# Tuning an antibody interface against an Acinetobacter regulator

The starting design was an antibody Fv set against a helix-turn-helix transcriptional regulator from Acinetobacter.

Target sequence: MDIENNDSIGSRLGKERLRFGFTQLELAEKLDLDKQTVYRYENDKRMMKIDDLQKLLGLGFDVIFILSGKNSDSANHLTQRDKDWLALYKQTNVNQREALFTMAQSFASSFPSDIAD

Starting design: VH: QVQLQESGPGLVKPSETLSLTCTVSGYSSFSGYIWGWIRQPPGKGLEWIGSINYFGITFYNPSLKTRVTISVDTSKNQFSLKLSSVTAADTAVYYCARLLISTRSSSKYPSAQFDIWGQGTMVTVSS VL: QSALTQPPSASGSPGQSVTISCTGTSSDVGRYRYVSWYQQHPGKAPKLMIYEDSKRPSGVPDRFSGSKSGNTASLTVSGLQAEDEADYYCSSFAAGMRLVFGGGTKLTVL

In silico complex, binder last:
């Protein structure tokens, strides 16, 4: 049994946090959360709230990568991860779905082409 | 085209609070960007004051953090700067600017740069 | 003053190349790796010239180039022209989403 897999929503949150140079405490403060909550998110001990995903998007975190493991500039068709994303979407309510869509739109609009004008 | 315009009093008395507003106009989505304040004392270099995003999450220069408040009014596409207890050292041209953070791509680290700037407004601190 | 060190001045004659350096700690340049460069003419707002160490925004001439080695980023202006006379600032995106500017370099065209 080799379930050594650090490729989860929580682990990818941790990767993005470190990529931006935040400690768990610093990120928790920015999200108005306890440090323990960020710890639990990163260790898959607690489901992340949609409000927190919106805030992560607003910090510039790659939320598509966090949720799906897929690089946002990857070209191509639906993978198994894309199907997992859609299944997760189907478990959300209308408000959560609208938040996810808004996050995806904001994420896409931050693409470097905005600098090129 | 996206445009940023600073507004506010050009003269502030010592010990009072400097207050400026940046109005963002054009076709840009206000969400998805971070908005910054930068100042430049006469004849000196650029100094980042702080930044704010759509949700009101702020980042401040540690040297100014105790005196700075940045806020956002998303209904008006505006963000504001308040700098308390000003002295002559706070005399500067104040710029607002858009901070564009690129999404995860082939890059190992995030990139961010101020791609659109306001014209700047001179604020003088004098008795 | 600044965590990013630039020479206070640089000069060159028309047609020559000039390189402006920007040196920081590994936490400012090497570790957080991406450096941007801004040009500022007197009385004007800064203009982004280089981002992500070496990329140019649309409308910036290719005679402006950027590079980075270790903890030092460099801006090179080749084919120097009179309108290149300006102040140049490097900037880095540091840990915790902080922005850092260099002290600036006044480029004089002789």
């Amino acid at each position: 049994m080799d379930i050594e897999n650090n490729d989860s929503i929580g682990s990818r949150l941790g990767k993005e946090r470190l990529r931006f140079g935040f400690t768990q405490l610093e990120l928790a403060e920015k999200l108005d959360l306890d440090k323990q909550t960020v710890y639990r998110y990163e260790n898959d001990k607690r489901m992340m709230k949609i409000d927190d995903l919106q805030k992560l998007l607003g910090l510039g975190f790659d939320v598509i990568f966090i949720l799906s493991g897929k690089n946002s500039d990857s070209a191509n068709h639906l993978t198994q991860r894309d199907k997992d994303w859609l299944a997760l979407y189907k478990q959300t309510n209308v408000n959560q779905r609208e938040a996810l869509f808004t996050m995806a739109q904001s994420f896409a609009s931050s693409f470097p082409s905005d600098i090129a004008d | 085209q996206v445009q940023l315009q600073e507004s506010g009093p050009g003269l502030v008395k010592p010990s009072e609070t400097l207050s400026l507003t940046c109005t963002v106009s054009g076709y840009s989505s206000f969400s998805g960007y971070i908005w910054g304040w930068i100042r430049q004392p006469p004849g000196k270099g650029l100094e980042w004051i702080g930044s704010i995003n759509y949700f009101g999450i702020t980042f401040y220069n540690p040297s100014l953090k105790t005196r700075v408040t940045i806020s956002v009014d998303t209904s008006k596409n505006q963000f504001s700067l308040k700098l308390s207890s000003v002295t002559a050292a706070d005399t500067a041209v104040y710029y607002c600017a858009r901070l564009l953070i690129s999404t995860r791509s082939s890059s190992k680290y995030p990139s961010a740069q101020f791609d659109i700037w306001g014209q700047g407004t001179m604020v003088t601190v004098s008795s | 003053q600044s965590a990013l060190t630039q020479p206070p001045s640089a000069s060159g004659s028309p047609g020559q190349s000039v390189t402006i350096s920007c040196t920081g700690t590994s936490s400012d340049v090497g570790r957080y790796r991406y450096v941007s460069w801004y040009q500022q003419h007197p009385g004007k707002a800064p203009k982004l010239m280089i981002y992500e160490d070496s990329k140019r925004p649309s409308g910036v001439p290719d005679r402006f180039s950027g590079s980075k080695s270790g903890n030092t980023a460099s801006l090179t202006v080749s084919g120097l022209q009179a309108e290149d006379e300006a102040d140049y600032y490097c900037s880095s995106f540091a840990a915790g989403m902080r922005l850092v500017f260099g002290g600036g370099t006044k480029l004089t065209v002789l």

Residues are numbered sequentially along each chain. All structures and binding outcomes here came from computer prediction rather than measurement.

In CDR-H2, heavy-chain Phe55, Ile57 and Phe59 covered a target surface formed by Phe22, Lys30, Gln54, Lys55 and Leu59. Heavy-chain Asn53 and Thr58 hydrogen-bonded to target Gly58 and Lys30, respectively. Heavy-chain Pro110 in CDR-H3 rested against target Arg19 and Phe20, while CDR-L3 lay along target Phe20, Gly21 and Phe22.

Each step mutated the template, meaning the best design so far, and was judged against it.

## 1. Heavy-chain N53Y and D115Y

The computed result for N53Y with D115Y was much weaker binding. Heavy-chain Asn53 had hydrogen-bonded to the backbone of target Gly58, whereas heavy-chain Asp115 had no lasting contact. The variant could not be placed reliably. A bulky tyrosine may not fit where asparagine met the backbone, though either mutation could have been responsible.

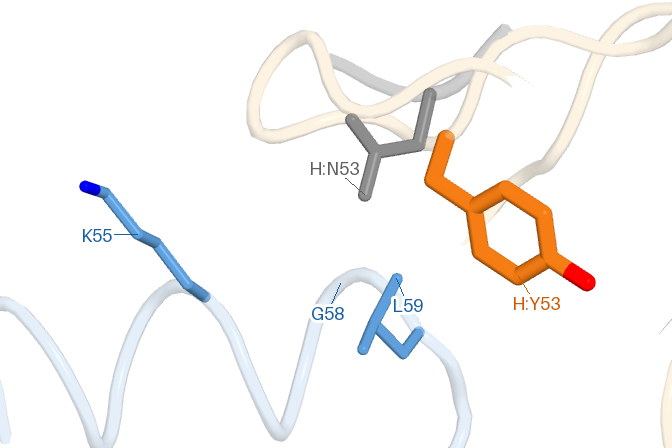
Heavy-chain N53Y overlaid on the template's pose near target Lys55, Gly58 and Leu59, with the old side chain gray, the new one orange and target residues blue. Here and below, any dashes link polar atoms that lie close in one sampled model; the discussion ignores those that don't recur across predictions.

## 2. Heavy-chain S31L and T58I

For the S31L and T58I variant, the prediction was a large loss relative to the template. Heavy-chain Ser31 had made no persistent contact, and heavy-chain Thr58 had bonded to target Lys30 through its backbone. Isoleucine keeps that backbone, and no trustworthy pose emerged, so the contacts left this loss unexplained.

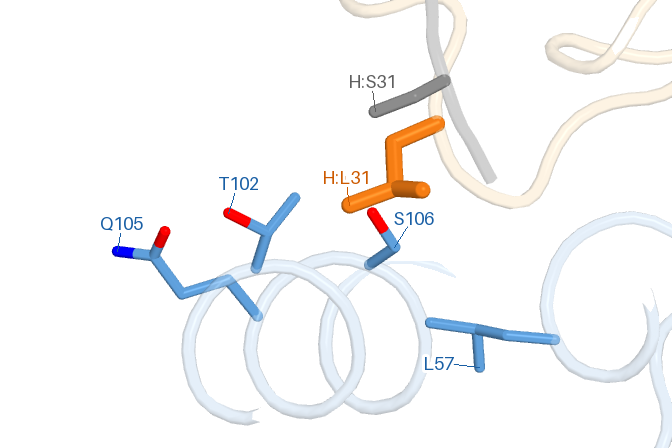
Heavy-chain S31L overlaid on the template's pose, with target Leu57, Thr102, Gln105 and Ser106.

## 3. Heavy-chain L100S and light-chain G96I

The predicted effect of L100S with G96I on binding was a reduction. Light-chain Gly96 had formed a backbone-to-backbone hydrogen bond with target Phe20, while heavy-chain Leu100 had no regular contact. The variant's placement was uncertain. Branched isoleucine may have crowded the close backbone approach, or losing leucine may have loosened CDR-H3.

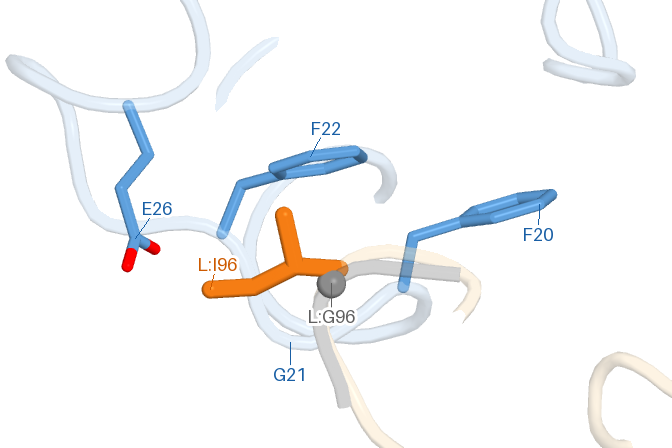
Light-chain G96I overlaid on the template's pose beside target Phe20, Gly21, Phe22 and Glu26.

## 4. Heavy-chain I34L and S105R

Consider I34L with S105R, which improved predicted binding. Heavy-chain Ser105 had only grazed target Asn71 and Asp73. In a shifted pose, the arginine formed a salt bridge with target Glu16 and lay against target Arg19, Asp62, Phe65 and Asn71. Reaching this acidic patch plausibly outweighed the nearby positive charge of Arg19. Heavy-chain residue 34 stayed marginal, although its share was not isolated. This variant became the template.

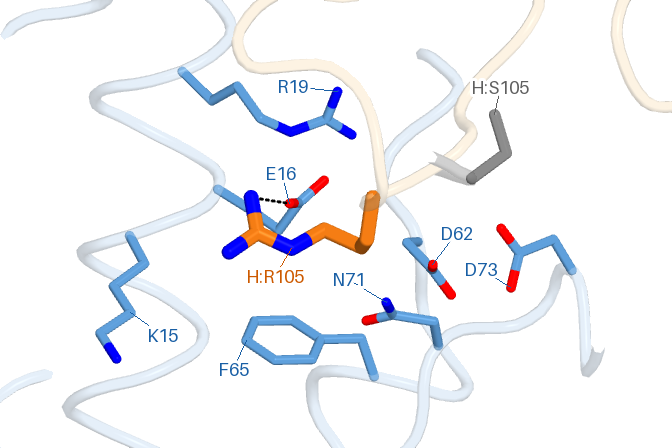
Heavy-chain S105R among target Glu16, Arg19, Asp62, Phe65 and Asn71.

## 5. Heavy-chain F55L and light-chain G96S

Tighter binding was computed for F55L with G96S. Light-chain Ser96 kept glycine's backbone bond to target Phe20, added hydrogen bonds to target Gly21 and Glu26, and touched target Phe22. Its small, polar side chain seemed well suited to this close approach.

The pose shifted, light-chain Ala95 met target Gly21, and light-chain Arg98 gained a salt bridge with target Glu26. Heavy-chain Leu55 only brushed target Gln54 and Gly58, where phenylalanine had sat snugly. Both mutations were carried forward.

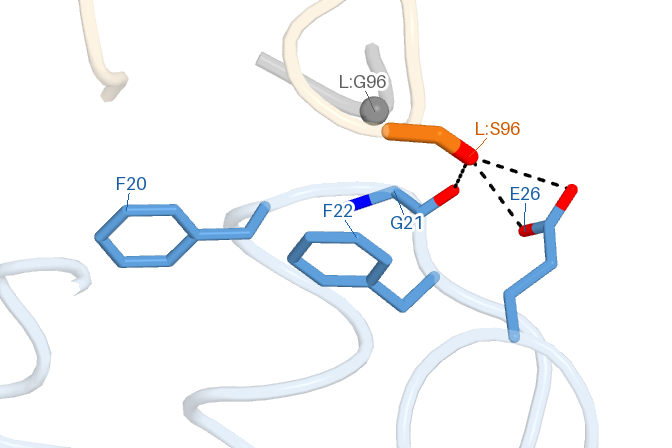
Light-chain G96S beside target Phe20, Gly21, Phe22 and Glu26.

## 6. Heavy-chain N53D and light-chain S96I

Modelling the N53D and S96I variant showed a steep loss of binding against the template, with no dependable pose. Unlike heavy-chain Asn53, aspartate cannot donate a side-chain hydrogen bond to the backbone of target Gly58. Isoleucine likewise lacks the hydroxyl that light-chain Ser96 offered the target around Gly21 and Glu26. Either change could have contributed.

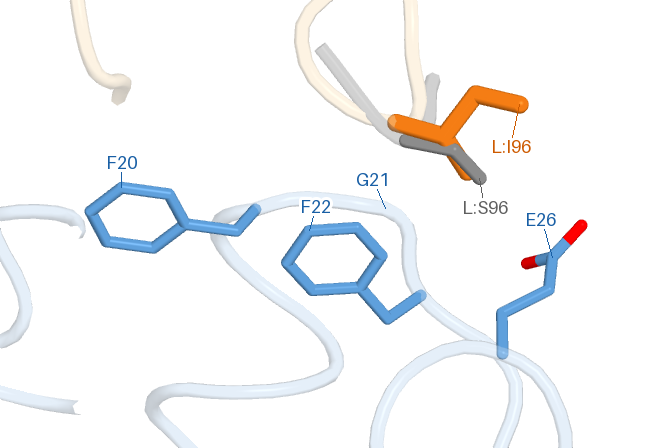
Light-chain S96I with target Phe20, Gly21, Phe22 and Glu26.

## 7. Heavy-chain Y109Q and P110Q

Judged against the template, Y109Q with P110Q reduced predicted binding. Heavy-chain Pro110 had nestled against target Arg19 and Phe20, but glutamine merely skimmed them, and heavy-chain residue 109 lost its faint contact with Arg19. Heavy-chain Phe59 also left target Phe22, and light-chain Ser96 lost its backbone-to-backbone bond with target Gly21. Proline's rigid ring may have both fitted the surface and shaped the loop.

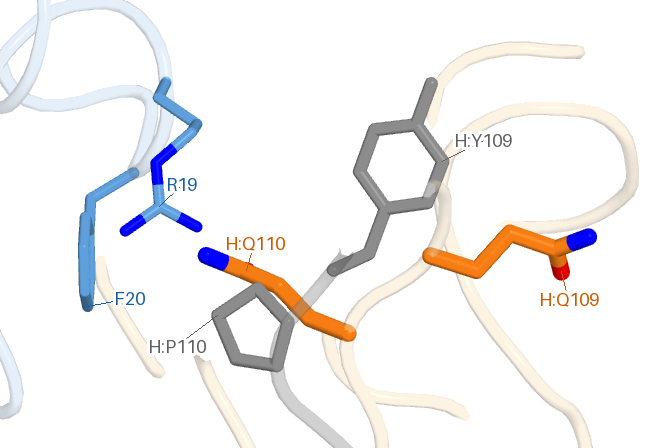
Heavy-chain Y109Q and P110Q near target Arg19 and Phe20, with the template overlaid on the new pose.

## 8. Heavy-chain R104K and P110E

Take R104K with P110E, which greatly worsened modelled binding. Heavy-chain Lys104 remained peripheral, like the arginine before it. Heavy-chain Glu110 lost target Phe20 and formed no salt bridge with target Arg19, despite their opposite charges. The backbone pairing of light-chain Ser96 with target Gly21 disappeared again. Here, shape appeared to matter more than charge.

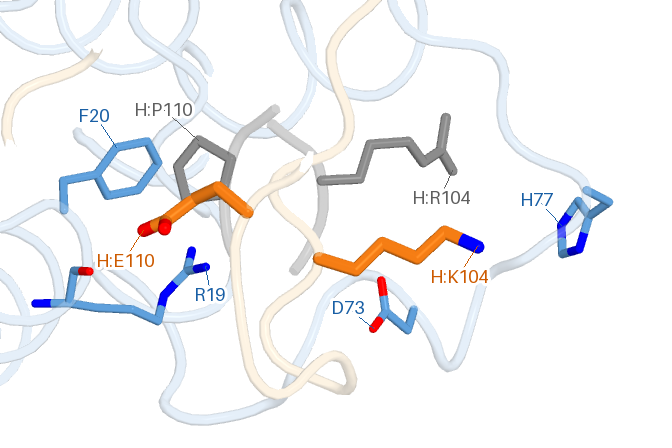
Heavy-chain R104K and P110E with target Arg19, Phe20, Asp73 and His77.

## 9. Heavy-chain F59Q and R104N

For F59Q with R104N, computed binding was far weaker. Heavy-chain Phe59 had lain against target Phe22, Lys30 and Leu59. In a shifted pose, glutamine offered just a hydrogen bond to Lys30, probably a poor exchange for covering a hydrophobic patch. Heavy-chain residue 104 stayed at the fringe, near target Arg19.

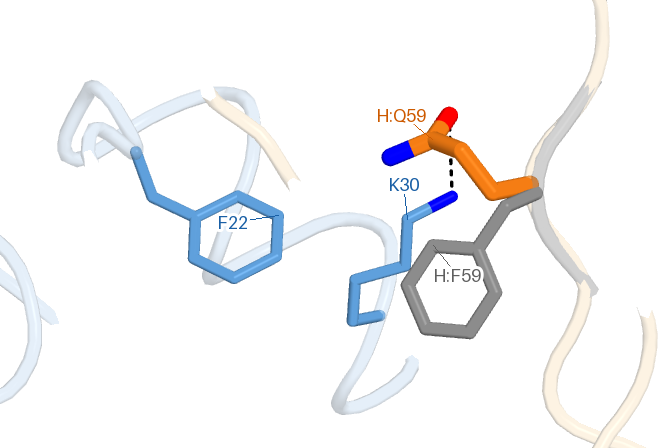
Heavy-chain F59Q beside target Phe22 and Lys30, with the template overlaid on the new pose.

## 10. Heavy-chain Y54F and light-chain S96Q

The Y54F and S96Q variant was predicted to lose binding relative to the template. Heavy-chain residue 54 hardly met target Gly58 in either form. Light-chain Gln96 still bonded to target Phe20 and Glu26 but gave up serine's bonds to target Gly21, and light-chain Arg98 lost its salt bridge with Glu26. Glutamine was perhaps too long for this network. A new backbone bond from heavy-chain Arg104 to target Arg19 did not compensate.

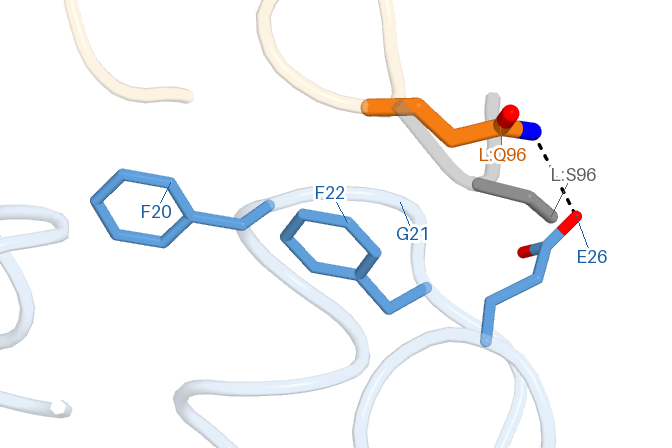
Light-chain S96Q beside target Phe20, Gly21, Phe22 and Glu26.

## 11. Heavy-chain R105Y and light-chain V29I

The modelled effect of R105Y with V29I was a drop in binding. Heavy-chain Tyr105 covered much of arginine's patch and made a backbone bond to target Asp62, but lost the salt bridge with target Glu16 and the hydrogen bond to target Asn71. Bulk apparently could not replace charge. The pose shifted, and light-chain Arg98 lost its pairing with target Glu26. Light-chain residue 29 had no sustained contact before or after.

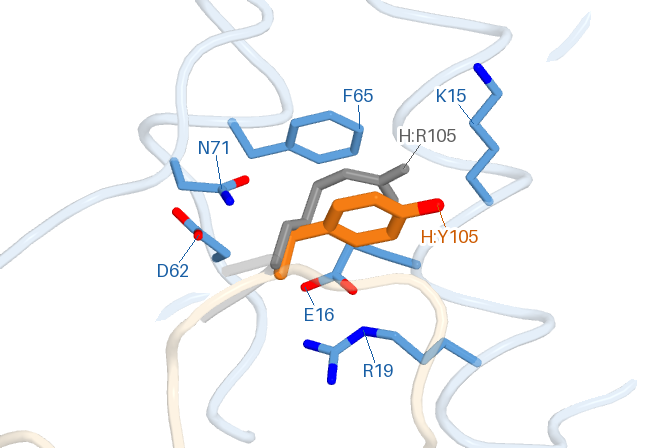
Heavy-chain R105Y among target Glu16, Arg19, Asp62, Phe65 and Asn71, with the template overlaid on the new pose.

## 12. Heavy-chain I57E and R105H

Consider I57E with R105H, which sharply worsened predicted binding and left the pose unresolved. Heavy-chain Ile57 had leaned on target Lys30, Lys55 and Leu59. Glutamate might seem to suit the lysines, but it sacrifices nonpolar surface. Histidine, shorter and mostly neutral, was unlikely to reproduce the salt bridge from heavy-chain Arg105 to target Glu16. The two effects could not be separated.

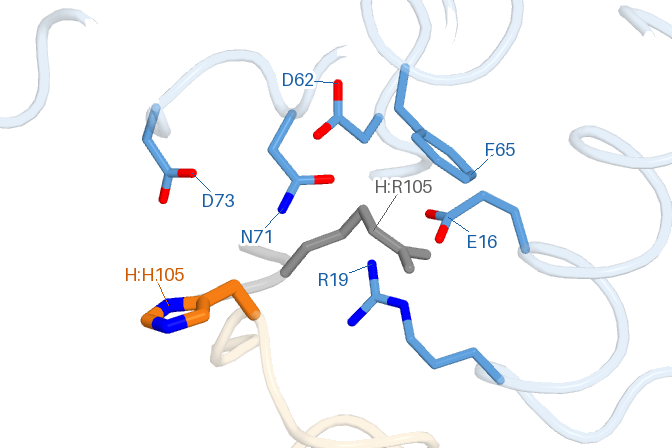
Heavy-chain R105H overlaid on the template's pose, with target Glu16, Arg19, Asp62, Phe65 and Asn71.

## 13. Heavy-chain R104S and S107L

The calculation for R104S with S107L gave tighter binding. Heavy-chain Arg104 had only glanced off target Arg19, Asp73 and His77, and heavy-chain Ser107 had no stable contact. Both new residues hydrogen-bonded to Arg19 through their backbones, although heavy-chain Arg105 no longer lay against it. This suggested a better-seated loop rather than a direct side-chain gain. The variant became the template.

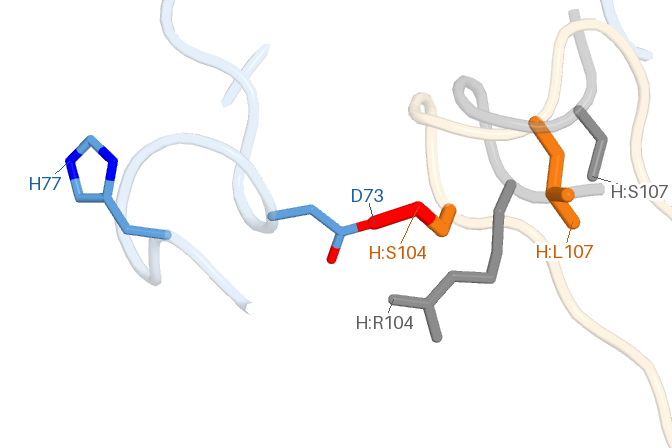
Heavy-chain R104S and S107L, shown with target Asp73 and His77.

## 14. Heavy-chain T103A and light-chain A95K

For the T103A and A95K variant, predicted binding was about level with the template, which was retained. Heavy-chain Ala103 kept threonine's backbone bond to target Arg19 but lost its contact with target Phe20 and its hydrogen bond to target Gly60. Light-chain Lys95 touched target Gly21, as alanine had. New contacts, from heavy-chain Leu55 to target Gln54 and Lys55 and from light-chain Met97 to target Leu59, may have offset the losses.

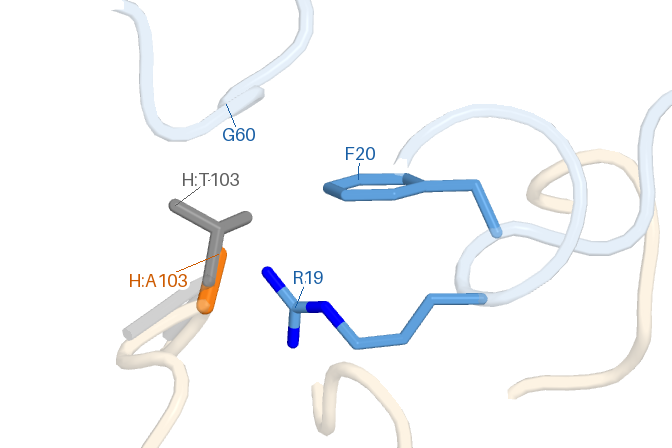
Heavy-chain T103A near target Arg19, Phe20 and Gly60, with the template overlaid on the new pose.

## 15. Heavy-chain I101F and P110L

Against the template, I101F with P110L lowered predicted binding. Heavy-chain Phe101 newly reached target Phe20, and heavy-chain Leu110 kept Phe20 but lost target Arg19. Heavy-chain Thr103 traded its backbone bond to Arg19 for a side-chain one and lost its hold on Phe20 and its bond to target Gly60. Gains elsewhere, including a salt bridge from heavy-chain Lys65 to target Glu29, fell short. Hydrophobicity alone seemed unable to replace proline.

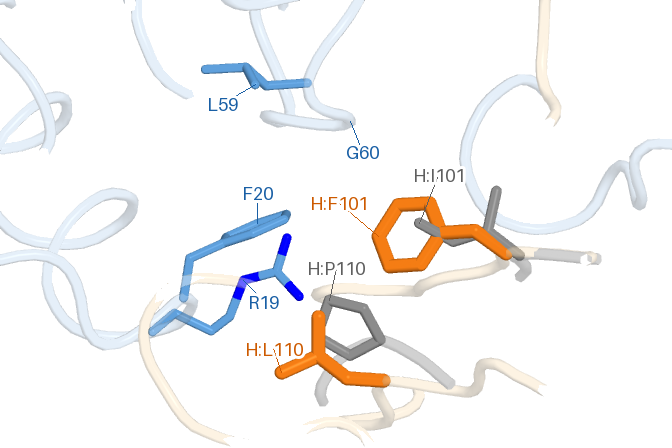
Heavy-chain I101F and P110L near target Arg19, Phe20, Leu59 and Gly60, with the template overlaid on the new pose.

## What this target wants from a binder

The best design came from step 13, carrying heavy-chain I34L, F55L, R104S, S105R and S107L and light-chain G96S. Its interface was modelled confidently, and its predicted binding far exceeded that of the starting design.

Final design: VH: QVQLQESGPGLVKPSETLSLTCTVSGYSSFSGYLWGWIRQPPGKGLEWIGSINYLGITFYNPSLKTRVTISVDTSKNQFSLKLSSVTAADTAVYYCARLLISTSRSLKYPSAQFDIWGQGTMVTVSS VL: QSALTQPPSASGSPGQSVTISCTGTSSDVGRYRYVSWYQQHPGKAPKLMIYEDSKRPSGVPDRFSGSKSGNTASLTVSGLQAEDEADYYCSSFAASMRLVFGGGTKLTVL

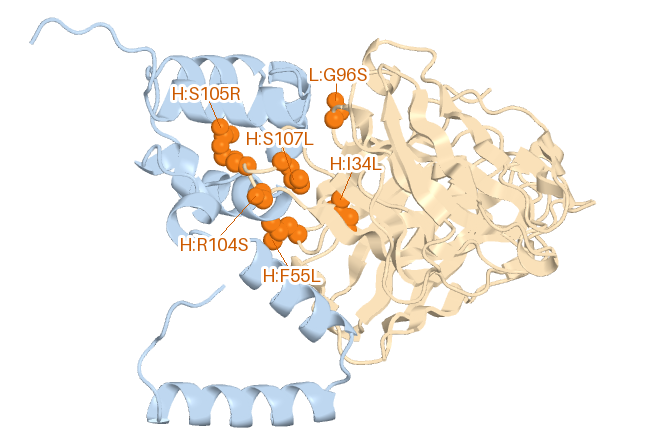
The final complex, with the target pale blue, the binder pale orange and side chains that differ from the start as orange spheres.

Because mutations came in pairs, preferences at single positions remain inferences. In CDR-H2, the predictions favored nonpolar heavy-chain Ile57 and Phe59 over target Phe22, Lys30 and Leu59, with Asn53 bonding to the backbone of target Gly58. In CDR-H3, they favored Arg105 reaching target Glu16, Pro110 against target Arg19 and Phe20, and backbone bonds to Arg19 from heavy-chain residues 103, 104 and 107. In CDR-L3, they favored small, polar Ser96 along the target's Phe20 to Phe22 backbone, with Arg98 paired to target Glu26.

The predictions argued against polar replacements at heavy-chain 57 and 59, losing the charge at heavy-chain 105, replacing heavy-chain Asn53 or Pro110, and going larger than serine at light-chain 96.